The starting design is a nanobody that sits against loops and strands of an MmcQ family protein from Treponema.

Target sequence: MKYTMRGGEAKIREMEAIGFVRRDGLYVLRKNLPKSGFFAELAFLPGTDSLDVRVYEKTSGERYAIFDMPGASGPFVSAMRDEVRRIVDDVSGRCVGNADIREKYVSYVEEAFSCRADYPWENTPDYCVFRCGNRKWFALVMRITLRQLGLEGDGNVSVVNLKADAEKISAGLVDRKSVFPAYHMNKKYWITVLLSSATDFDFLCRLTERSYGLVSKR

Starting nanobody: QVQLVESGGGSVQAGGSLRLSCAASGNVSIIYVMGWFRQGPGKEREGVASIHLRLGLPYYTDSVKGRFTISQDNAKNTIYLQMNSLKPEDTAMYFCAGIVEPDTDGGRVSDVDYWGRGTQVTVSS

Predicted complex (target, then binder):
């Protein structure tokens, strides 16, 4: 059964620190379940944001296939799924340190451009803008859903909208991995960039400098 | 290519309320911000309230915060300004504004690409 971790990539060092071990290109952790005689095996593929969880009966070593059945219900399997959810949430909380990337980016922009983040919307405190001397936005920081980026899954991510050269956008700047078609801005001239550990931060800084240059000329 | 038509102006006593409407027509898909500006007698045109039509995020000048509310009906390509607790100093010609650039709050006259003809609001003491 697949579980999505929090936004961004898990840190391998943190995963190893809590007991994940490398096995056949995967990172694997075994956790006992409070229901005596069962355990969960969590498998992580590097480069993803998901855990594949399988449940086994401890004495026999047999896989408990009912755990994976979408239509399966009842007190036993439901309680087991609830505990696996709690384990996945604990692993995510320890191994994913991605709350910092938004704050790192905001701090970078404030320092590099000698400006302050502006929070013009009281009801949306996660949104901020960075302005040129002409008061136009060269960066808009938002928190949006994966589905709003055209991605599968449940969850929210921090992003930044930046202006870019129309030629570079046409030539493949949008890779749908860290750079996406602009959310709520003109897709011909704007891009949406993930604020996560998956994004090359030096590249994000270069994109931000270019956005500043493009916006300040108007 | 974009036409803006205001309605809902009129005369009211101080403390009263009015609701302005602005309907956009033509090539409305190019407009990212709509808003209201006003020009009082002998004064320069100033921003009142604006809304980013895609983000749904409103902006207000300090003098109207808590009294005025901007809203949108995207199905009708229309914005509204609910004006409560009106004061004589709110007396002005009110203009609807349309802005093509997506990277602005819409509070500056220099940002405006399209103007309506205006509607008069008069607040008597």
């Amino acid at each position: 059964m697949k579980y999505t971790m929090r936004g961004g990539e898990a840190k391998i060092r943190e995963m190893e620190a809590i007991g994940f071990v490398r096995r056949d290109g995967l990172y694997v952790l075994r956790k006992n379940l409070p229901k005596s005689g069962f355990f969960a095996e969590l498998a992580f593929l590097p480069g993803t944001d998901s855990l594949d969880v399988r449940v086994y009966e401890k004495t026999s070593g047999e896989r408990y296939a009912i755990f994976d059945m979408p239509g399966a219900s009842g007190p036993f399997v439901s309680a087991m799924r609830d505990e696996v959810r709690r384990i996945v949430d604990d692993v995510s909380g320890r191994c994913v340190g991605n709350a910092d990337i938004r704050e790192k980016y905001v701090s970078y922009v404030e320092e590099a451009f000698s400006c302050r983040a502006d929070y013009p919307w009281e009801n949306t405190p996660d949104y901020c803008v960075f302005r040129c001397g002409n008061r136009k936005w060269f960066a808009l920081v938002m928190r949006i859903t994966l589905r709003q980026l055209g991605l599968e899954g449940d969850g929210n991510v921090s992003v930044v909208n930046l202006k870019a050269d129309a030629e570079k956008i046409s030539a493949g700047l949008v890779d749908r991995k860290s750079v996406f078609p602009a959310y709520h801005m003109n897709k011909k001239y704007w891009i949406t960039v993930l604020l996560s550990s998956a994004t090359d931060f030096d590249f994000l800084c270069r994109l931000t400098e270019r956005s500043y240059g493009l916006v300040s000329k108007r | 290519q974009v036409q803006l038509v205001e309605s809902g102006g009129g005369s009211v006593q101080a403390g009263g309320s009015l609701r302005l409407s602005c309907a956009a027509s033509g090539n409305v898909s190019i407009i990212y911000v709509m808003g209201w500006f006003r020009q009082g007698p002998g004064k320069e045109r100033e921003g009142v309230a604006s809304i980013h039509l895609r983000l749904g995020l409103p902006y207000y000048t300090d003098s109207v915060k808590g009294r005025f509310t901007i809203s949108q009906d995207n199905a009708k390509n229309t914005i509204y300004l609910q004006m409560n607790s009106l004061k004589p100093e709110d007396t002005a010609m009110y203009f609807c504004a349309g802005i093509v650039e997506p990277d602005t709050d819409g509070g500056r006259v220099s940002d405006v690409d399209y103007w309506g003809r205006g509607t008069q609001v008069t607040v008597s003491s």

Residues are numbered sequentially along each chain, not by an antibody scheme. In the binder's CDR1, Tyr32 rests on target Met185 and Asn186. CDR2 lies against aromatic target residues, including Trp121, Trp137 and His184. CDR3 pairs its backbone with that of target Trp137 and forms salt bridges to target Arg131 and Lys136.

Each round mutates the baseline, the best design so far. All structures and binding effects here are computed, and only experiments could confirm them.

## Round 1: Position 101

Binder glutamate 101, which only grazes target Lys136, is mutated to aspartate. The mutation is predicted to be strongly deleterious. No reliable binding pose emerges, so the contacts cannot explain why.

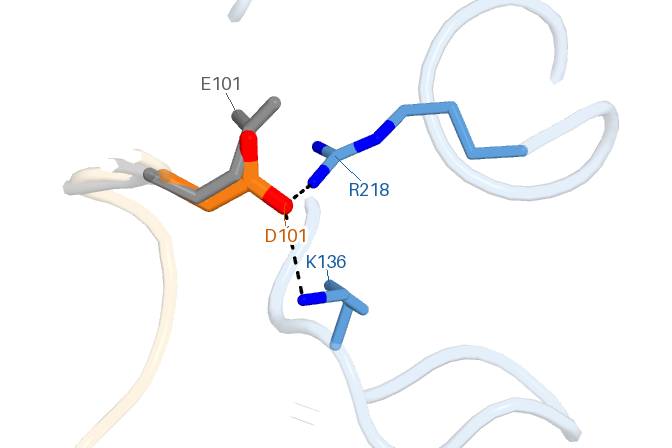
Glutamate 101 (gray) to aspartate (orange), with target Lys136 and Arg218 in blue. In every panel, a dashed line is a polar contact in that particular model; the discussion ignores those that don't recur across predictions.

## Round 2: Positions 57 and 105

The mutations are leucine 57 to arginine and aspartate 105 to glutamate. The leucine lies against target Trp121 and Tyr127, while the aspartate bonds to target Arg131 and Trp137. Together they are expected to hurt greatly.

Arg57 adds contact with target Thr124. Glu105 keeps the bonds but leans on target Pro120 instead of Trp137. The longer side chains may fit poorly, though neither can be blamed alone.

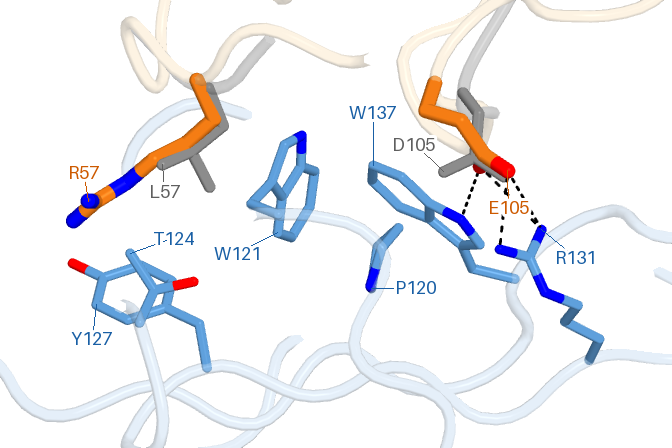
Leucine 57 to arginine and aspartate 105 to glutamate, with target Trp121, Tyr127, Arg131 and Trp137.

## Round 3: Position 54

Binder arginine 54, which touches target His184 and hydrogen-bonds to it through the backbone, is mutated to glutamine. This is computed to be unfavorable. Gln54 keeps the contact but loses the hydrogen bond and the positive charge, either of which could matter.

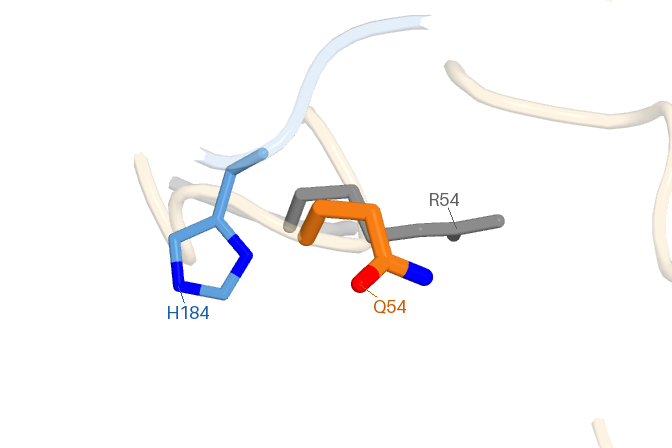
Arginine 54 to glutamine, beside target His184.

## Round 4: Positions 54 and 58

Arginine 54 to lysine comes with proline 58 to leucine. The arginine contacts target His184, and the proline brushes target Pro120 and Trp121. The pair is predicted to be beneficial and enters the baseline.

Lys54 still touches His184, Leu58 makes no lasting contact, and binder Leu57 gains target Pro120 and Trp137. Lysine lacks the hydrogen bond just as glutamine does, so that bond appears dispensable. Retained charge or a loop freed from proline may contribute, but the effects cannot be separated.

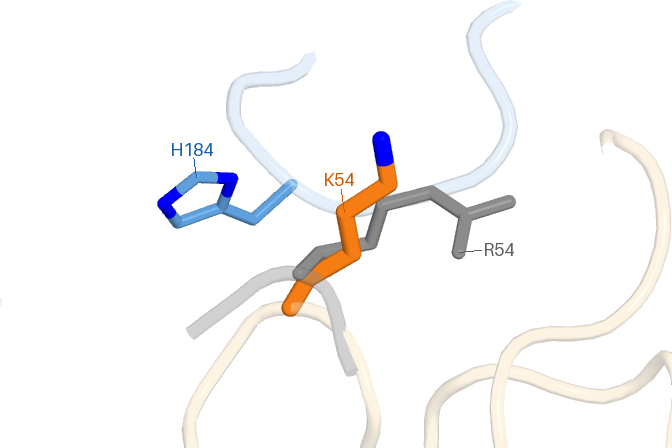
Arginine 54 to lysine, beside target His184.

## Round 5: Position 101

Glutamate 101 to aspartate recurs, with the glutamate now forming salt bridges to target Lys136 and Arg218. The computed effect is highly unfavorable.

Asp101 keeps those bridges, but binder Tyr32 loses its hydrogen bond to target Asn186, and binder Leu55 leaves target Trp121 and Trp137. Reaching the same partners with a shorter side chain may strain the other loops.

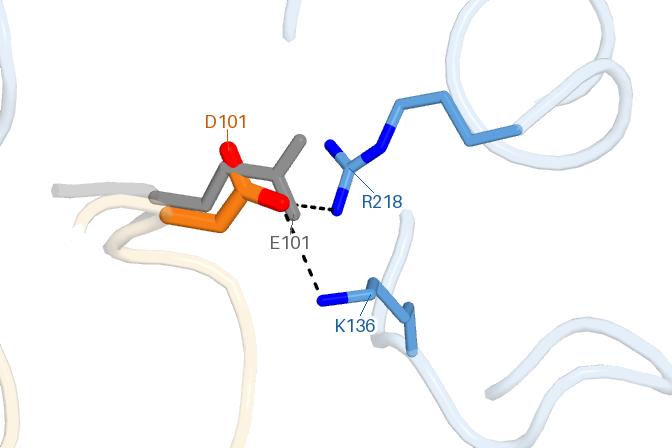
Glutamate 101 to aspartate, with target Lys136 and Arg218.

## Round 6: Positions 32 and 101

Tyrosine 32 to arginine accompanies glutamate 101 to aspartate. The tyrosine covers target Met185 and bonds to the Asn186 backbone, while the glutamate pairs with target Lys136 and Arg218. This combination is expected to hurt severely.

The pose shifts: Arg32 bonds to the backbone of target His184, and Asp101 trades its salt bridges for a hydrogen bond to Asn186. Aspartate alone already carries a large predicted penalty, so arginine's share is unclear.

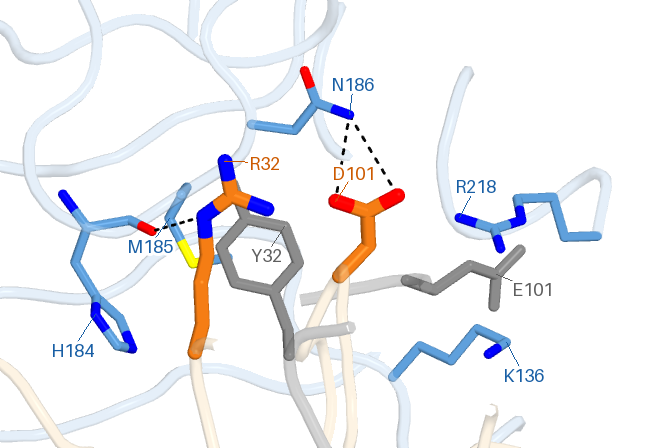
Tyrosine 32 to arginine and glutamate 101 to aspartate, with target Lys136, His184, Met185, Asn186 and Arg218.

## Round 7: Position 111

Binder aspartate 111, salt-bridged to target Lys136, is mutated to glutamate. The change is predicted to be deleterious. Glu111 hardly meets the lysine, suggesting that its extra length misplaces the charge with nothing gained in return.

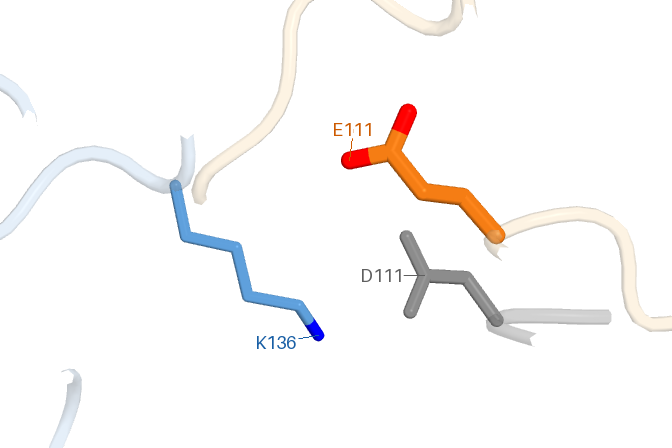
Aspartate 111 to glutamate, near target Lys136.

## Round 8: Positions 32 and 111

Tyrosine 32 to serine is paired with aspartate 111 to serine. The tyrosine rests on target Met185 and Asn186, and the aspartate engages target Lys136. The result is computed to be very unfavorable. The nanobody cannot be placed with confidence, perhaps because small serines replace neither the ring's surface nor the charge.

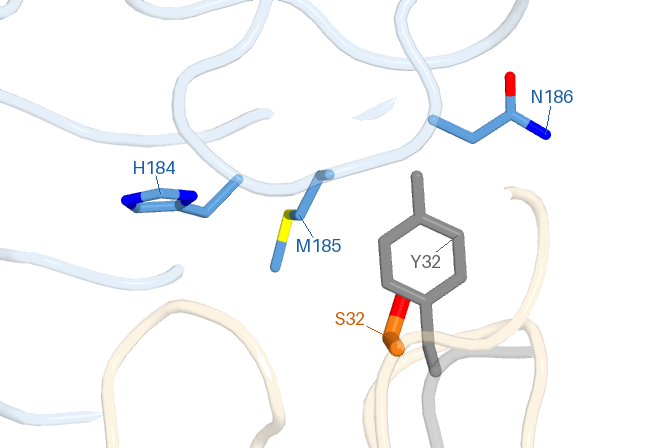
Tyrosine 32 to serine, with target His184, Met185 and Asn186.

## Round 9: Position 104

Binder threonine 104, which skims target Trp137, is mutated to valine. This is expected to help, and valine joins the baseline.

Val104 settles against target Lys136, although binder Asp111 loses its salt bridge there. Replacing a hydroxyl with a methyl probably suits the lysine's hydrocarbon stem well enough to compensate.

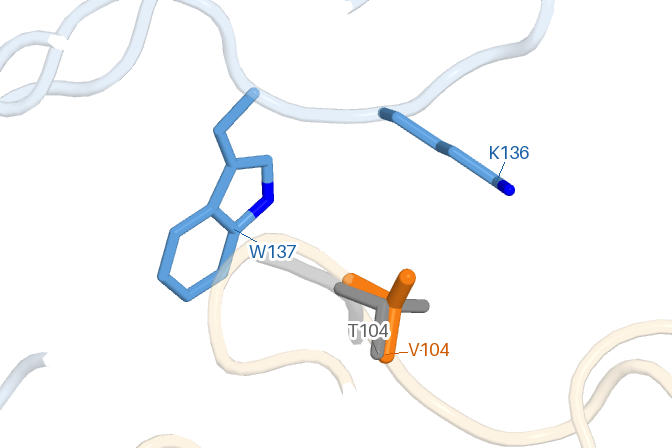
Threonine 104 to valine, with target Lys136 and Trp137.

## Round 10: Position 102

Binder proline 102, nestled against target Met185 and Trp190, is mutated to aspartate. The predicted effect is deleterious.

Asp102 hydrogen-bonds to target Trp190 and the Asn186 backbone, but binder Tyr32 loses its bond to that backbone, and binder Leu55 releases target Trp121. The new bonds may not repay placing a charge on a nonpolar patch and giving up proline's rigidity.

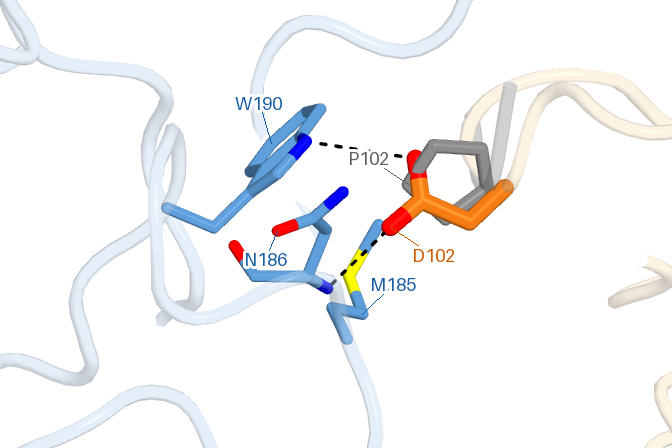
Proline 102 to aspartate, with target Met185, Asn186 and Trp190.

## Round 11: Position 103

The mutation is aspartate 103 to asparagine. The aspartate pairs backbones with target Trp137, touches Trp190 and forms a salt bridge with Arg218. The swap is computed to be favorable and is carried forward.

Asn103 gives up the salt bridge but keeps the other contacts and adds a hydrogen bond to the Trp137 backbone. An amide can donate hydrogen bonds where a carboxylate cannot, which likely explains the preference.

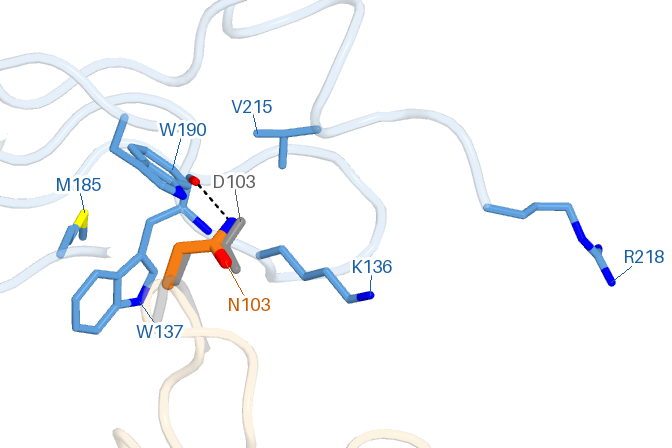
Aspartate 103 to asparagine, with target residues including Trp137, Trp190 and Arg218.

## Round 12: Positions 32 and 102

Tyrosine 32 to phenylalanine is combined with proline 102 to tyrosine. Both old residues touch target Met185, with Tyr32 also bonding to target Asn186 and Pro102 meeting target Trp190. The pair is predicted to be highly deleterious.

Phe32 keeps only Met185, while Tyr102 additionally reaches target Trp137. The missing hydroxyl at 32, the bulk at 102, or both may be responsible.

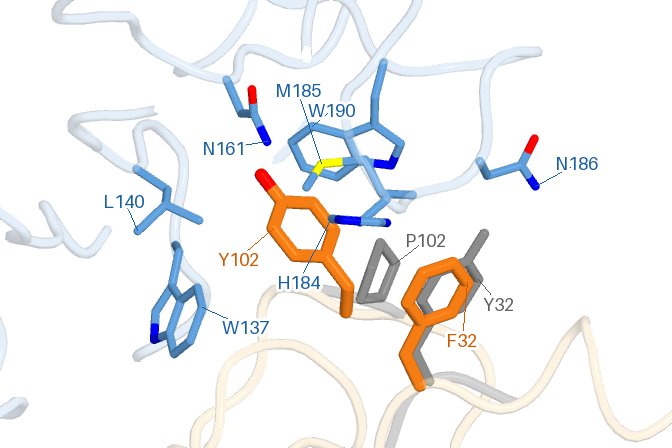
Tyrosine 32 to phenylalanine and proline 102 to tyrosine, with target Trp137, Met185, Asn186 and Trp190.

## Round 13: Position 108

Binder arginine 108, hydrogen-bonded to the backbone of target Asn134, is mutated to histidine. This is predicted to be roughly neutral, and the baseline keeps arginine. His108 bonds to target Arg135 instead, which also gains a salt bridge from binder Asp111. The exchange appears about even.

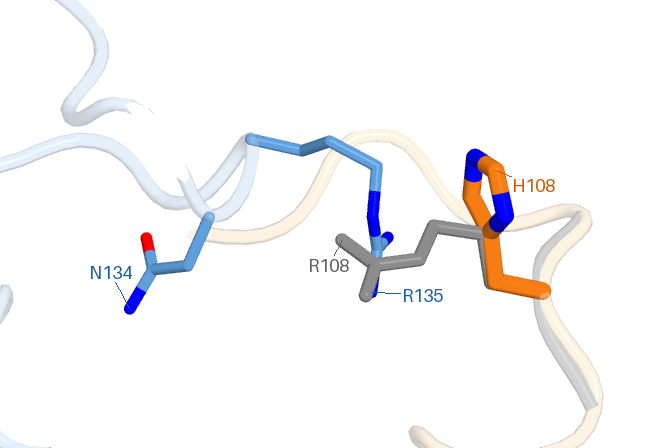
Arginine 108 to histidine, with target Asn134 and Arg135.

## Round 14: Position 52

Binder histidine 52, which leans on target Trp137, is mutated to leucine. The mutation is expected to hurt substantially.

Leu52 contacts target Trp121 and His184 as well, but binder Leu55 loses its hold on Trp121, and binder Tyr32 its bond to target Asn186. The branched side chain may displace neighbors that a flat ring accommodates.

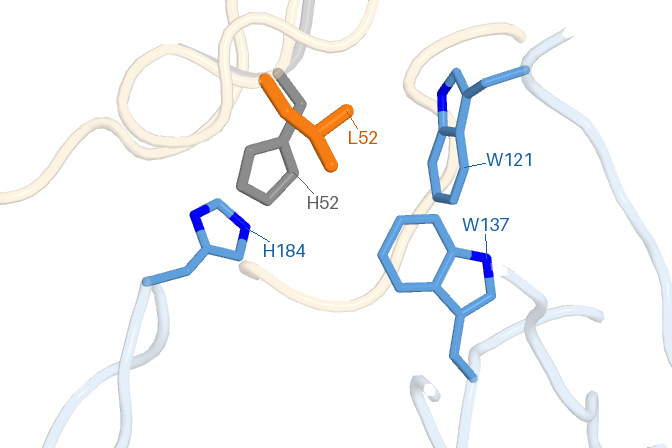
Histidine 52 to leucine, with target Trp121, Trp137 and His184.

## Round 15: Position 108

Binder arginine 108, still bonded to the target Asn134 backbone, is mutated to tyrosine. This is computed to be unfavorable.

Tyr108 lies against target Arg135 without the hydrogen bond histidine makes, and CDR2 loses contacts with target Trp121 and Trp137. Position 108 seems to benefit from a hydrogen bond to this target loop.

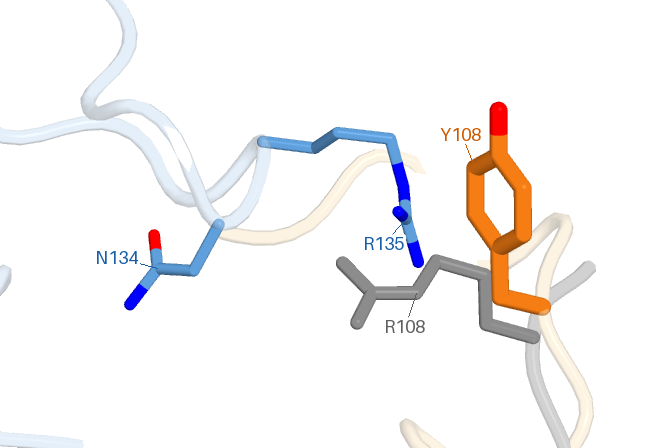
Arginine 108 to tyrosine, with target Asn134 and Arg135.

## What the predictions favor

The best design carries arginine 54 to lysine, proline 58 to leucine, aspartate 103 to asparagine and threonine 104 to valine. It is a far better predicted binder than the start, with a confidently modelled interface.

Its sequence: QVQLVESGGGSVQAGGSLRLSCAASGNVSIIYVMGWFRQGPGKEREGVASIHLKLGLLYYTDSVKGRFTISQDNAKNTIYLQMNSLKPEDTAMYFCAGIVEPNVDGGRVSDVDYWGRGTQVTVSS

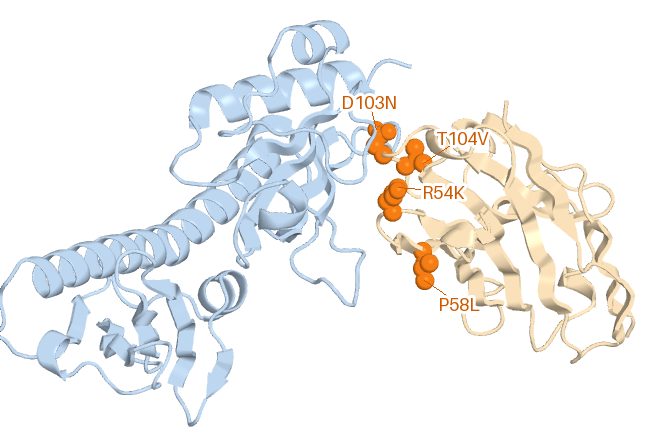
The final complex, with the target pale blue, the binder pale orange and the mutated side chains as orange spheres.

The predictions favor a binder organized around target Trp137. In CDR3, that means an amide at 103 for the Trp137 backbone, proline at 102 against target Met185 and Trp190, and both glutamate 101 and a small nonpolar residue at 104 beside target Lys136. Binder Asp105 pairs with target Arg131, and position 108 prefers a side chain that hydrogen-bonds to target Asn134 or Arg135.

In the other loops, the favored design keeps Tyr32 on target Met185 and Asn186, histidine at 52, and leucines 55 and 57 against target Trp121 and Trp137. A positive residue may be preferable at 54. The predictions discourage shortening 101, lengthening 111, putting an acid at 102, and gaining local contacts at the cost of binder Tyr32's hydrogen bond or binder Leu55's grip on target Trp121.